Changing the interface of a minibinder against an actinomycete immunity protein

The target is immunity protein 22 of a polymorphic toxin system from Actinomycetes: MKFNPMFSDLFQPELLGRVTKGDVPESFQSALAAGWEADPSGAWVLRLFSESYRGDRSSFTDLTGYEAAVNGRAIPDLDLAADHPARAEVLVRRAYSFAHCALFALNQTLGAPPGSAYISIGPTLYDEGLVTGSVTFCVQHNEEEPYLADISRVTLSGILVVDSDDCVSPLV

The starting minibinder has 78 residues: MKEMLKAIKEFVEKLAKENDFSLSPADGRSPFTLSENGAHPIFIIRKDGKEYQLNVFYKEKPDSDEPEIVVFLSDLSQ

The two are predicted to dock like this:
């Protein structure tokens, strides 16, 4: 597990140990239940996210880019006021709980390679005063670079990378 | 980096106008900045009572004045 400086500015990393499965957004519960699959190209995708994908596989020449596209989701925040004093904390708890549960499920999936979740927290493109979040997932592919090879170069968002090796026990 | 994100913002605003959907100030989530030349922002859009995730993979090309852009939707209402 690793994070860049901006992530630690937005959230105390020690508090990740307090995250529970109750933090998982309701809208992501079906994705966890449906689990992972390998598609015909060898990409590893969350089954429900693959079914909702409206793009073309041919738009991506690599497996990592395609996985990041299909598995990527905005973190639900419509119930959070823009000035909520714990907005970043709530978004990180939602993202991390989902990421942990999804990676635990990946570890239980026959034939699945090691994978990582990439959590981004920070200002929107349109409103620097509004914190939002997103998450995506990629597995390891021998011929491809990681989705985010050097997160220390990311200065516009807080990044948390969670590896499937960090998720060998269920989130309680 | 800021010039790239500004170009992405302008592209998305043009796309919204041409396809008659709206963006709110809360749209344009924190992007995954892949490199100095590439990013993957996510936008939430609403059209005809349905909610979609607009995804933009944006990459500048060293050999071209035009960026490489992949745009697609994910259906959030399902």
């Amino acid at each position: 597990m690793k994070f860049n400086p901006m992530f630690s500015d937005l959230f105390q990393p020690e508090l990740l140990g307090r995250v529970t499965k109750g933090d998982v957004p309701e809208s992501f519960q079906s994705a966890l239940a449906a689990g992972w699959e390998a598609d015909p190209s060898g990409a590893w995708v969350l089954r429900l996210f693959s079914e909702s994908y409206r793009g073309d596989r041919s738009s991506f020449t690599d497996l990592t880019g395609y996985e990041a596209a299909v598995n990527g989701r905005a973190i639900p925040d419509l119930d959070l006021a823009a000035d909520h004093p714990a907005r970043a904390e709530v978004l990180v708890r939602r993202a991390y709980s989902f990421a942990h549960c999804a990676l635990f499920a990946l570890n239980q999936t026959l034939g699945a390679p090691p994978g990582s979740a990439y959590i981004s927290i920070g200002p929107t493109l349109y409103d620097e005063g509004l914190v939002t979040g997103s998450v995506t997932f990629c597995v390891q592919h021998n011929e491809e670079e990681p989705y985010l090879a050097d997160i220390s170069r990311v200065t516009l968002s807080g990044i948390l990378v969670v590896d499937s090796d960090d998720c060998v026990s269920p989130l309680v | 980096m800021k010039e790239m994100l500004k170009a992405i913002k302008e592209f998305v605003e043009k796309l919204a106008k041409e396809n008659d959907f709206s963006l709110s100030p809360a749209d344009g989530r924190s992007p995954f900045t892949l490199s100095e030349n590439g990013a993957h922002p996510i936008f939430i859009i609403r059209k005809d009572g349905k909610e979609y995730q607009l995804n933009v993979f944006y990459k500048e090309k060293p050999d071209s004045d035009e960026p490489e852009i992949v745009v697609f939707l994910s259906d959030l209402s399902q």

The site spans a sheet and its flanking loops and helices. Binder residues 28 to 32 lie against the target strands around S120 and S134, with target L125, Y126 and L156 nearby. The binder's later strands cover target F60, A68 and A69 and hydrogen bond to the target backbone around R54 and A74. All structures and outcomes here come from a structural model, so they are plausible predictions that no experiment has checked.

Each mutant is compared with the reference, the best design so far. Residues belong to the binder unless marked as the target's.

E13→K, in the first helix, lowers predicted affinity. The glutamate rests against target Y126, whereas lysine only grazes it. The binder also shifts, losing the backbone hydrogen bond between G28 and target L125, so the cost may extend beyond one side chain.

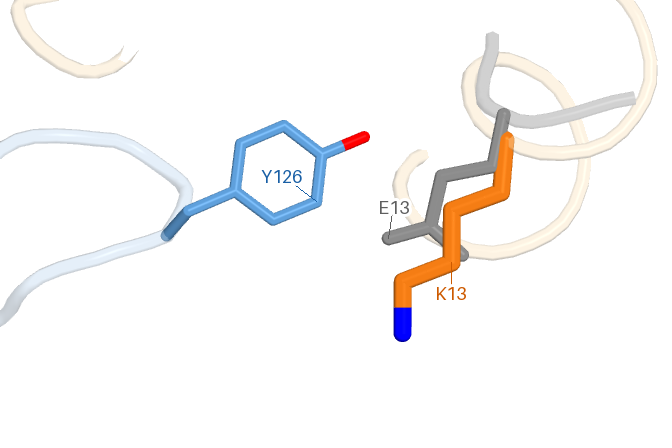
E13→K beside target Y126, with the old side chain in gray, the new one in orange and the target in blue. The close-ups each come from a single predicted structure, whose polar contacts are dashed; the discussion ignores those that don't recur across predictions.

A26→S, G28→A and T33→Q together give a better predicted binder, which becomes the reference. T33 hardly reaches the target, but the longer glutamine lies against target V154 and L156 and hydrogen bonds to the backbone of target T155 and L156. Position 28 trades its backbone bond to target L125 for packing against target Y126, and position 26 stays peripheral. The glutamine is a plausible source of the gain, though this mutant cannot separate the changes.

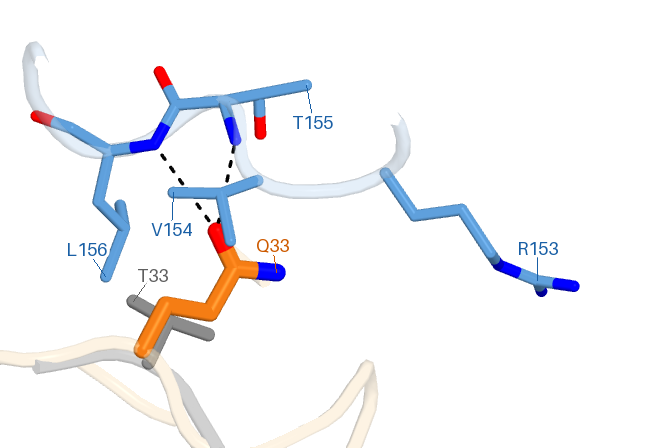
T33→Q with target R153, V154, T155 and L156.

With P31→E, predicted binding is weaker. The backbone bonds to target S120 and S157 survive, but packing moves from target L156 to target L125, and neighboring S30 loses part of its hold on target S120. Proline's rigid ring may help keep this loop in shape.

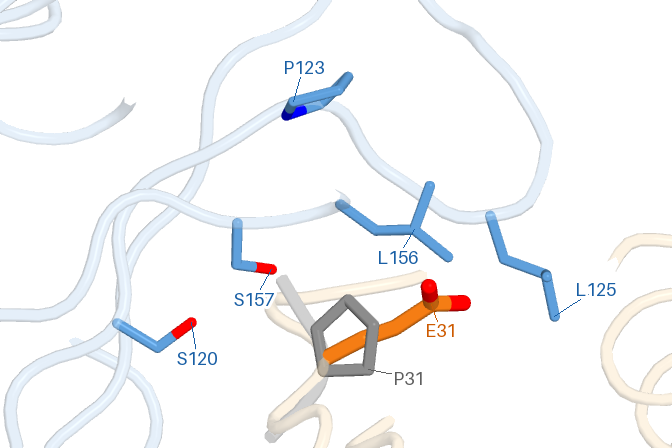
P31→E among target S120, L125, L156 and S157.

H40→F is predicted to destabilize the complex greatly. Histidine hydrogen bonds to target Y147, which a phenyl ring has no polar atoms to do. The new side chain finds no lasting contact and the binder shifts, suggesting that the bond helps position it.

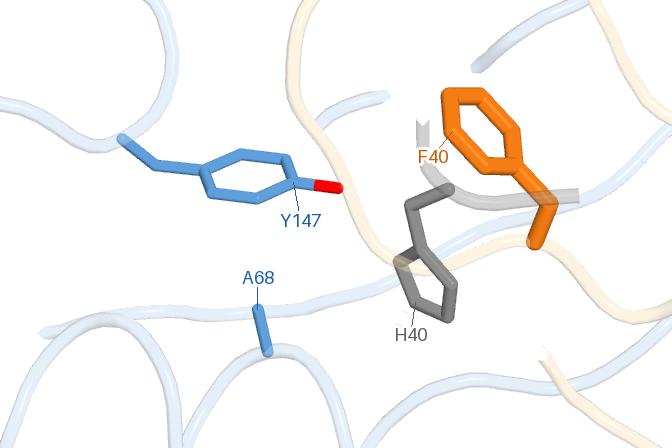
H40→F near target A68 and Y147.

Combining E13→R, R29→P and E36→L gives much lower predicted affinity. This mutant cannot be placed reliably, so its contacts are unknown. In the reference, R29 forms a salt bridge with target D77, as E36 does with target R153. Neither replacement can pair charges, and proline also restricts the backbone, but no single change can be blamed.

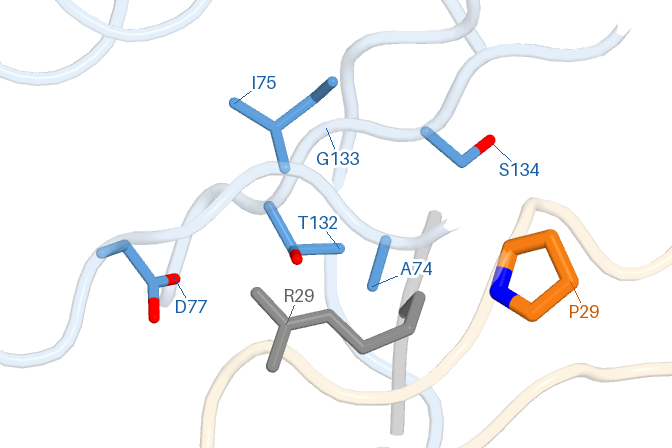
R29→P with target A74, D77 and T132.

The mutant carrying V12→P, Q53→N and S74→D is expected to be a much weaker binder, and its position on the target is uncertain. V12 and S74 make only marginal contact in the reference, while Q53 bonds to the backbone of target G72 and A74. Asparagine may be too short for that, and proline may disrupt the first helix.

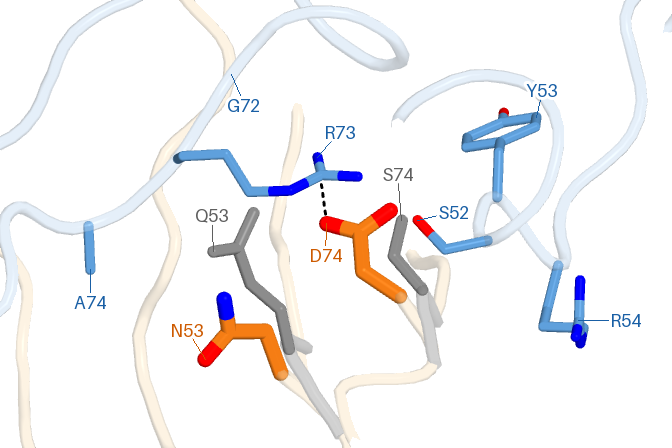
S74→D and Q53→N with target S52, R54, G72 and A74.

S24→D raises predicted affinity and is carried forward. Neither residue makes sustained contact with the target, and some packing is lost, between L23 and target Y126 and between S30 and target S120. The contacts do not explain this gain.

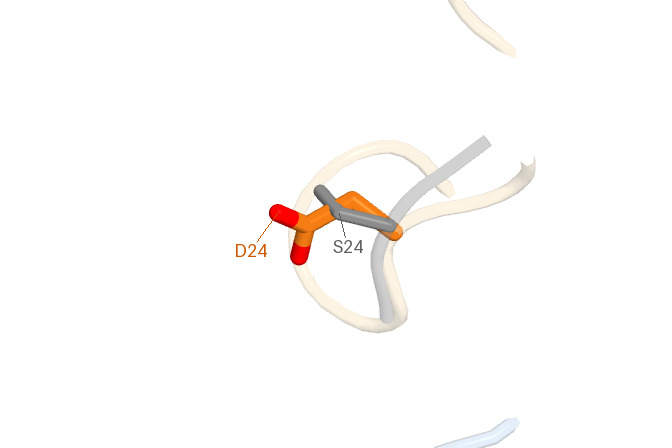
S24→D, with no target residue close enough to draw.

Q33→H, I44→F and Q78→K make a far poorer predicted binder. Histidine gives up the glutamine's bonds to the target backbone and turns toward target S120, T136 and Y147, while S30 loses hydrogen bonds. F44 touches target A74 as isoleucine does, and K78 brings a positive charge near target R54. Both the rearrangement and the repulsion could contribute.

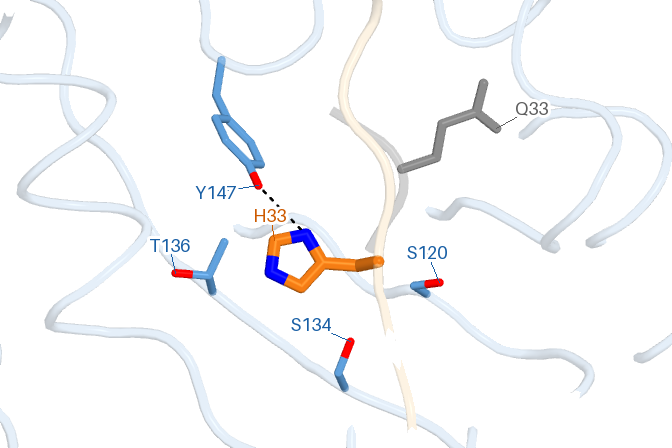
Q33→H with target S120, T136 and Y147, the old binder overlaid on the new pose.

Predicted binding is much weaker with M1→I, F43→A and F72→I. No dependable placement emerges. In the reference, M1 sits against target L156, F43 against target L125, and F72 among target Y53, F60 and A69. Removing both aromatic rings probably costs hydrophobic packing, though their separate effects are unknown.

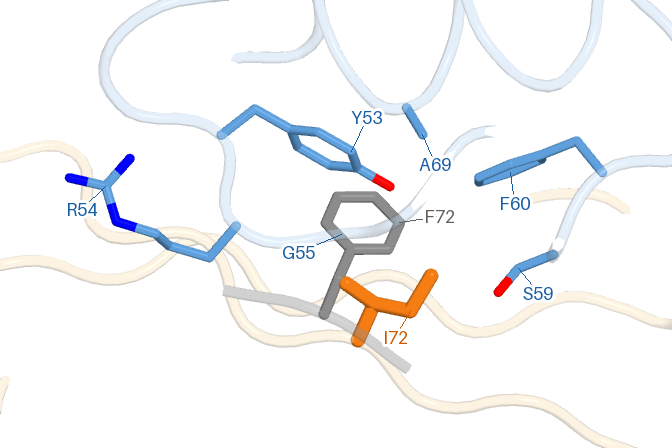
F72→I among target Y53, F60 and A69.

A28→S sharply lowers predicted affinity. Alanine's methyl group packs against target Y126, whereas serine only brushes that loop. A hydroxyl is costly to bury without a hydrogen bond partner, which may be why such a small change matters.

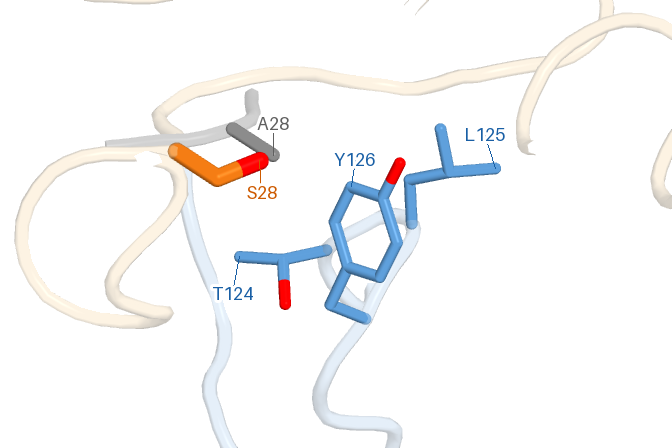
A28→S beside target T124, L125 and Y126.

Q33→R is predicted to destabilize the complex strongly. Arginine leaves target V154, T155 and L156 for target S120 and T136, and both S30 and P31 lose hydrogen bonding to target S120. Histidine moves in much the same way, so glutamine's advantage seems to lie in bonding to the target's loop without crowding its own neighbors.

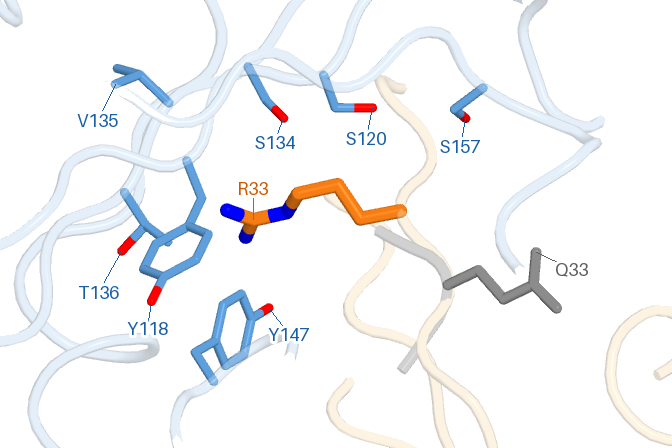
Q33→R with target S120, S134 and T136.

R29→Y is expected to be a stronger binder and becomes the reference. Tyrosine keeps the packing against target A74 and T132 but gives up the salt bridge to target D77, which therefore appears dispensable. Meanwhile A28 gains a backbone bond to target L125, S30 settles against target S120, and E13 against target Y126. The ring may help seat the whole loop.

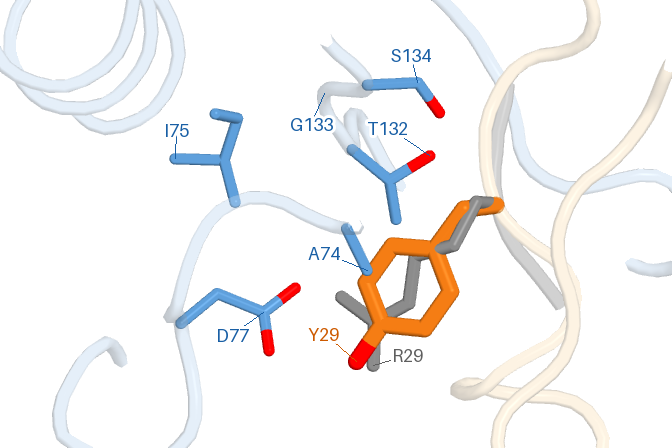
R29→Y with target A74, D77 and T132.

A28→I gives a much poorer predicted binder. Both the backbone bond to target L125 and the packing against target Y126 disappear, and Y29 and S30 lose contacts too. The branched side chain is probably too bulky to let the loops meet closely.

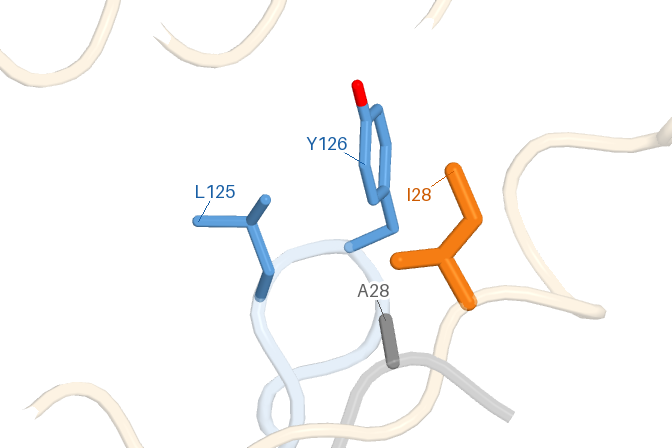
A28→I beside target L125 and Y126.

S26→R, S30→A and A39→I leave predicted affinity about the same, so the reference stands. A30 keeps its packing and its backbone bonds to target T132 and S134, but no longer bonds to target S120 or G122. I39 reaches target L156, and R26 contacts target L130 and the backbone of target L80, although it approaches the like charge of target R87. Gains and losses may cancel.

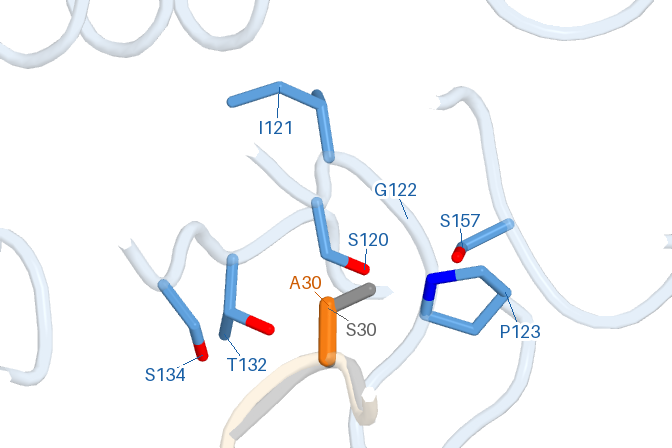
S30→A among target S120, G122, T132 and S134.

With A28→Q, predicted binding is far weaker. Glutamine does lie against target T124 and Y126, but the backbone bond to target L125 is gone. Together with the serine and isoleucine results, this suggests that the position suits a side chain that is both small and nonpolar.

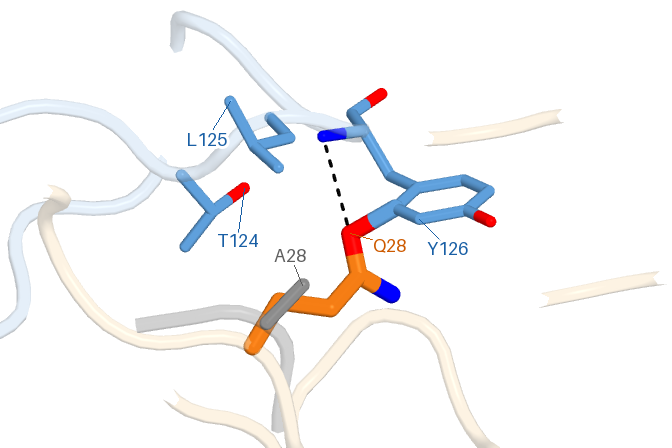
A28→Q beside target T124, L125 and Y126.

S26→T, A28→G and F32→I together reduce predicted affinity greatly. F32 covers a broad patch including target Y118, S120, T136 and Y147, where isoleucine makes no stable contact. G28 lets go of target L125 and Y126, and T26 remains marginal. Losing the ring is the likeliest cause, since the starting design docks with glycine at 28, but that change is not tested alone.

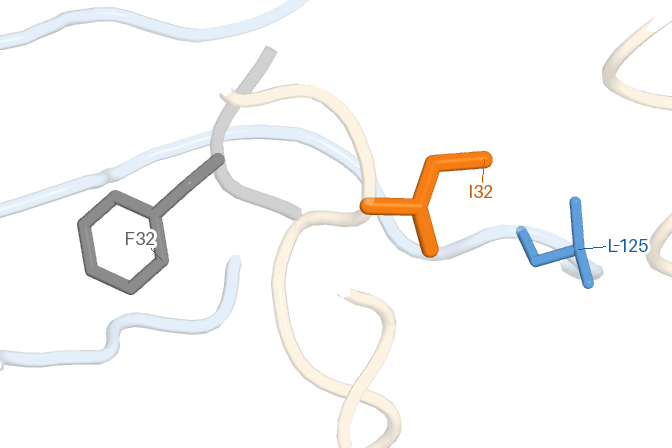
F32→I with target L125, the old binder overlaid on the new pose.

N55→T is a poorer predicted binder. Asparagine rests against target A69, which threonine scarcely reaches. Farther away, A28 and S30 lose backbone bonds to target L125 and S120 respectively, so the shorter, branched side chain may alter how the binder sits.

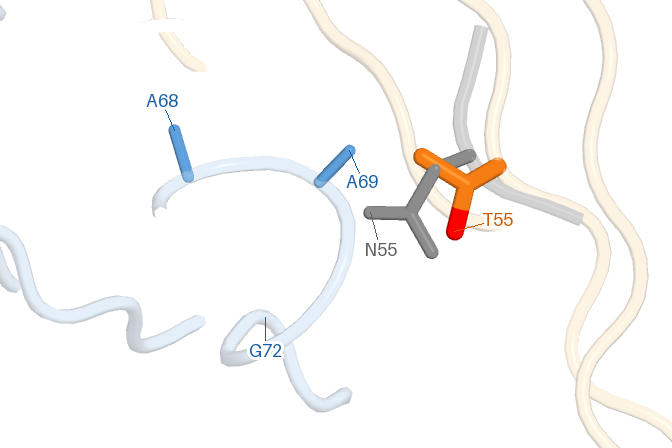
N55→T near target A68, A69 and G72.

The best design carries S24→D, A26→S, G28→A, R29→Y and T33→Q. It is expected to be a much stronger binder than the start, and its interface is modelled with confidence.

Its sequence is: MKEMLKAIKEFVEKLAKENDFSLDPSDAYSPFQLSENGAHPIFIIRKDGKEYQLNVFYKEKPDSDEPEIVVFLSDLSQ

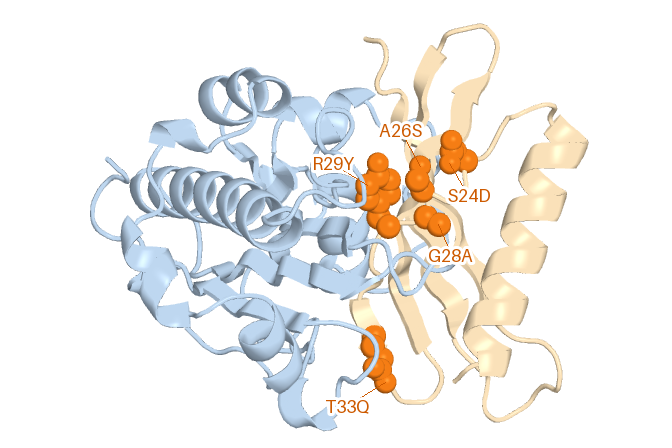
The final complex, with the target in pale blue, the binder in pale orange and side chains that differ from the start as orange spheres.

The predictions favor a binder whose residues 28 to 33 fit closely against the target's sheet and adjoining loops. That means a small nonpolar alanine at 28 beside target Y126, tyrosine over arginine at 29, proline at 31, probably an aromatic ring at 32, and glutamine at 33 to bond with the backbone of target T155 and L156. Serine at 30 supplies hydrogen bonds, though alanine is tolerated alongside other changes.

Elsewhere they favor histidine at 40 for target Y147, asparagine at 55, glutamate over lysine at 13 and, for unclear reasons, aspartate at 24. F43 and F72 supply hydrophobic packing and Q53 bonds to the target backbone, although these are only tested in combinations. The predictions argue against polar or bulky side chains at 28, a ring that cannot hydrogen bond at 40, and residues at 33 that swing away from target L156 toward target S120.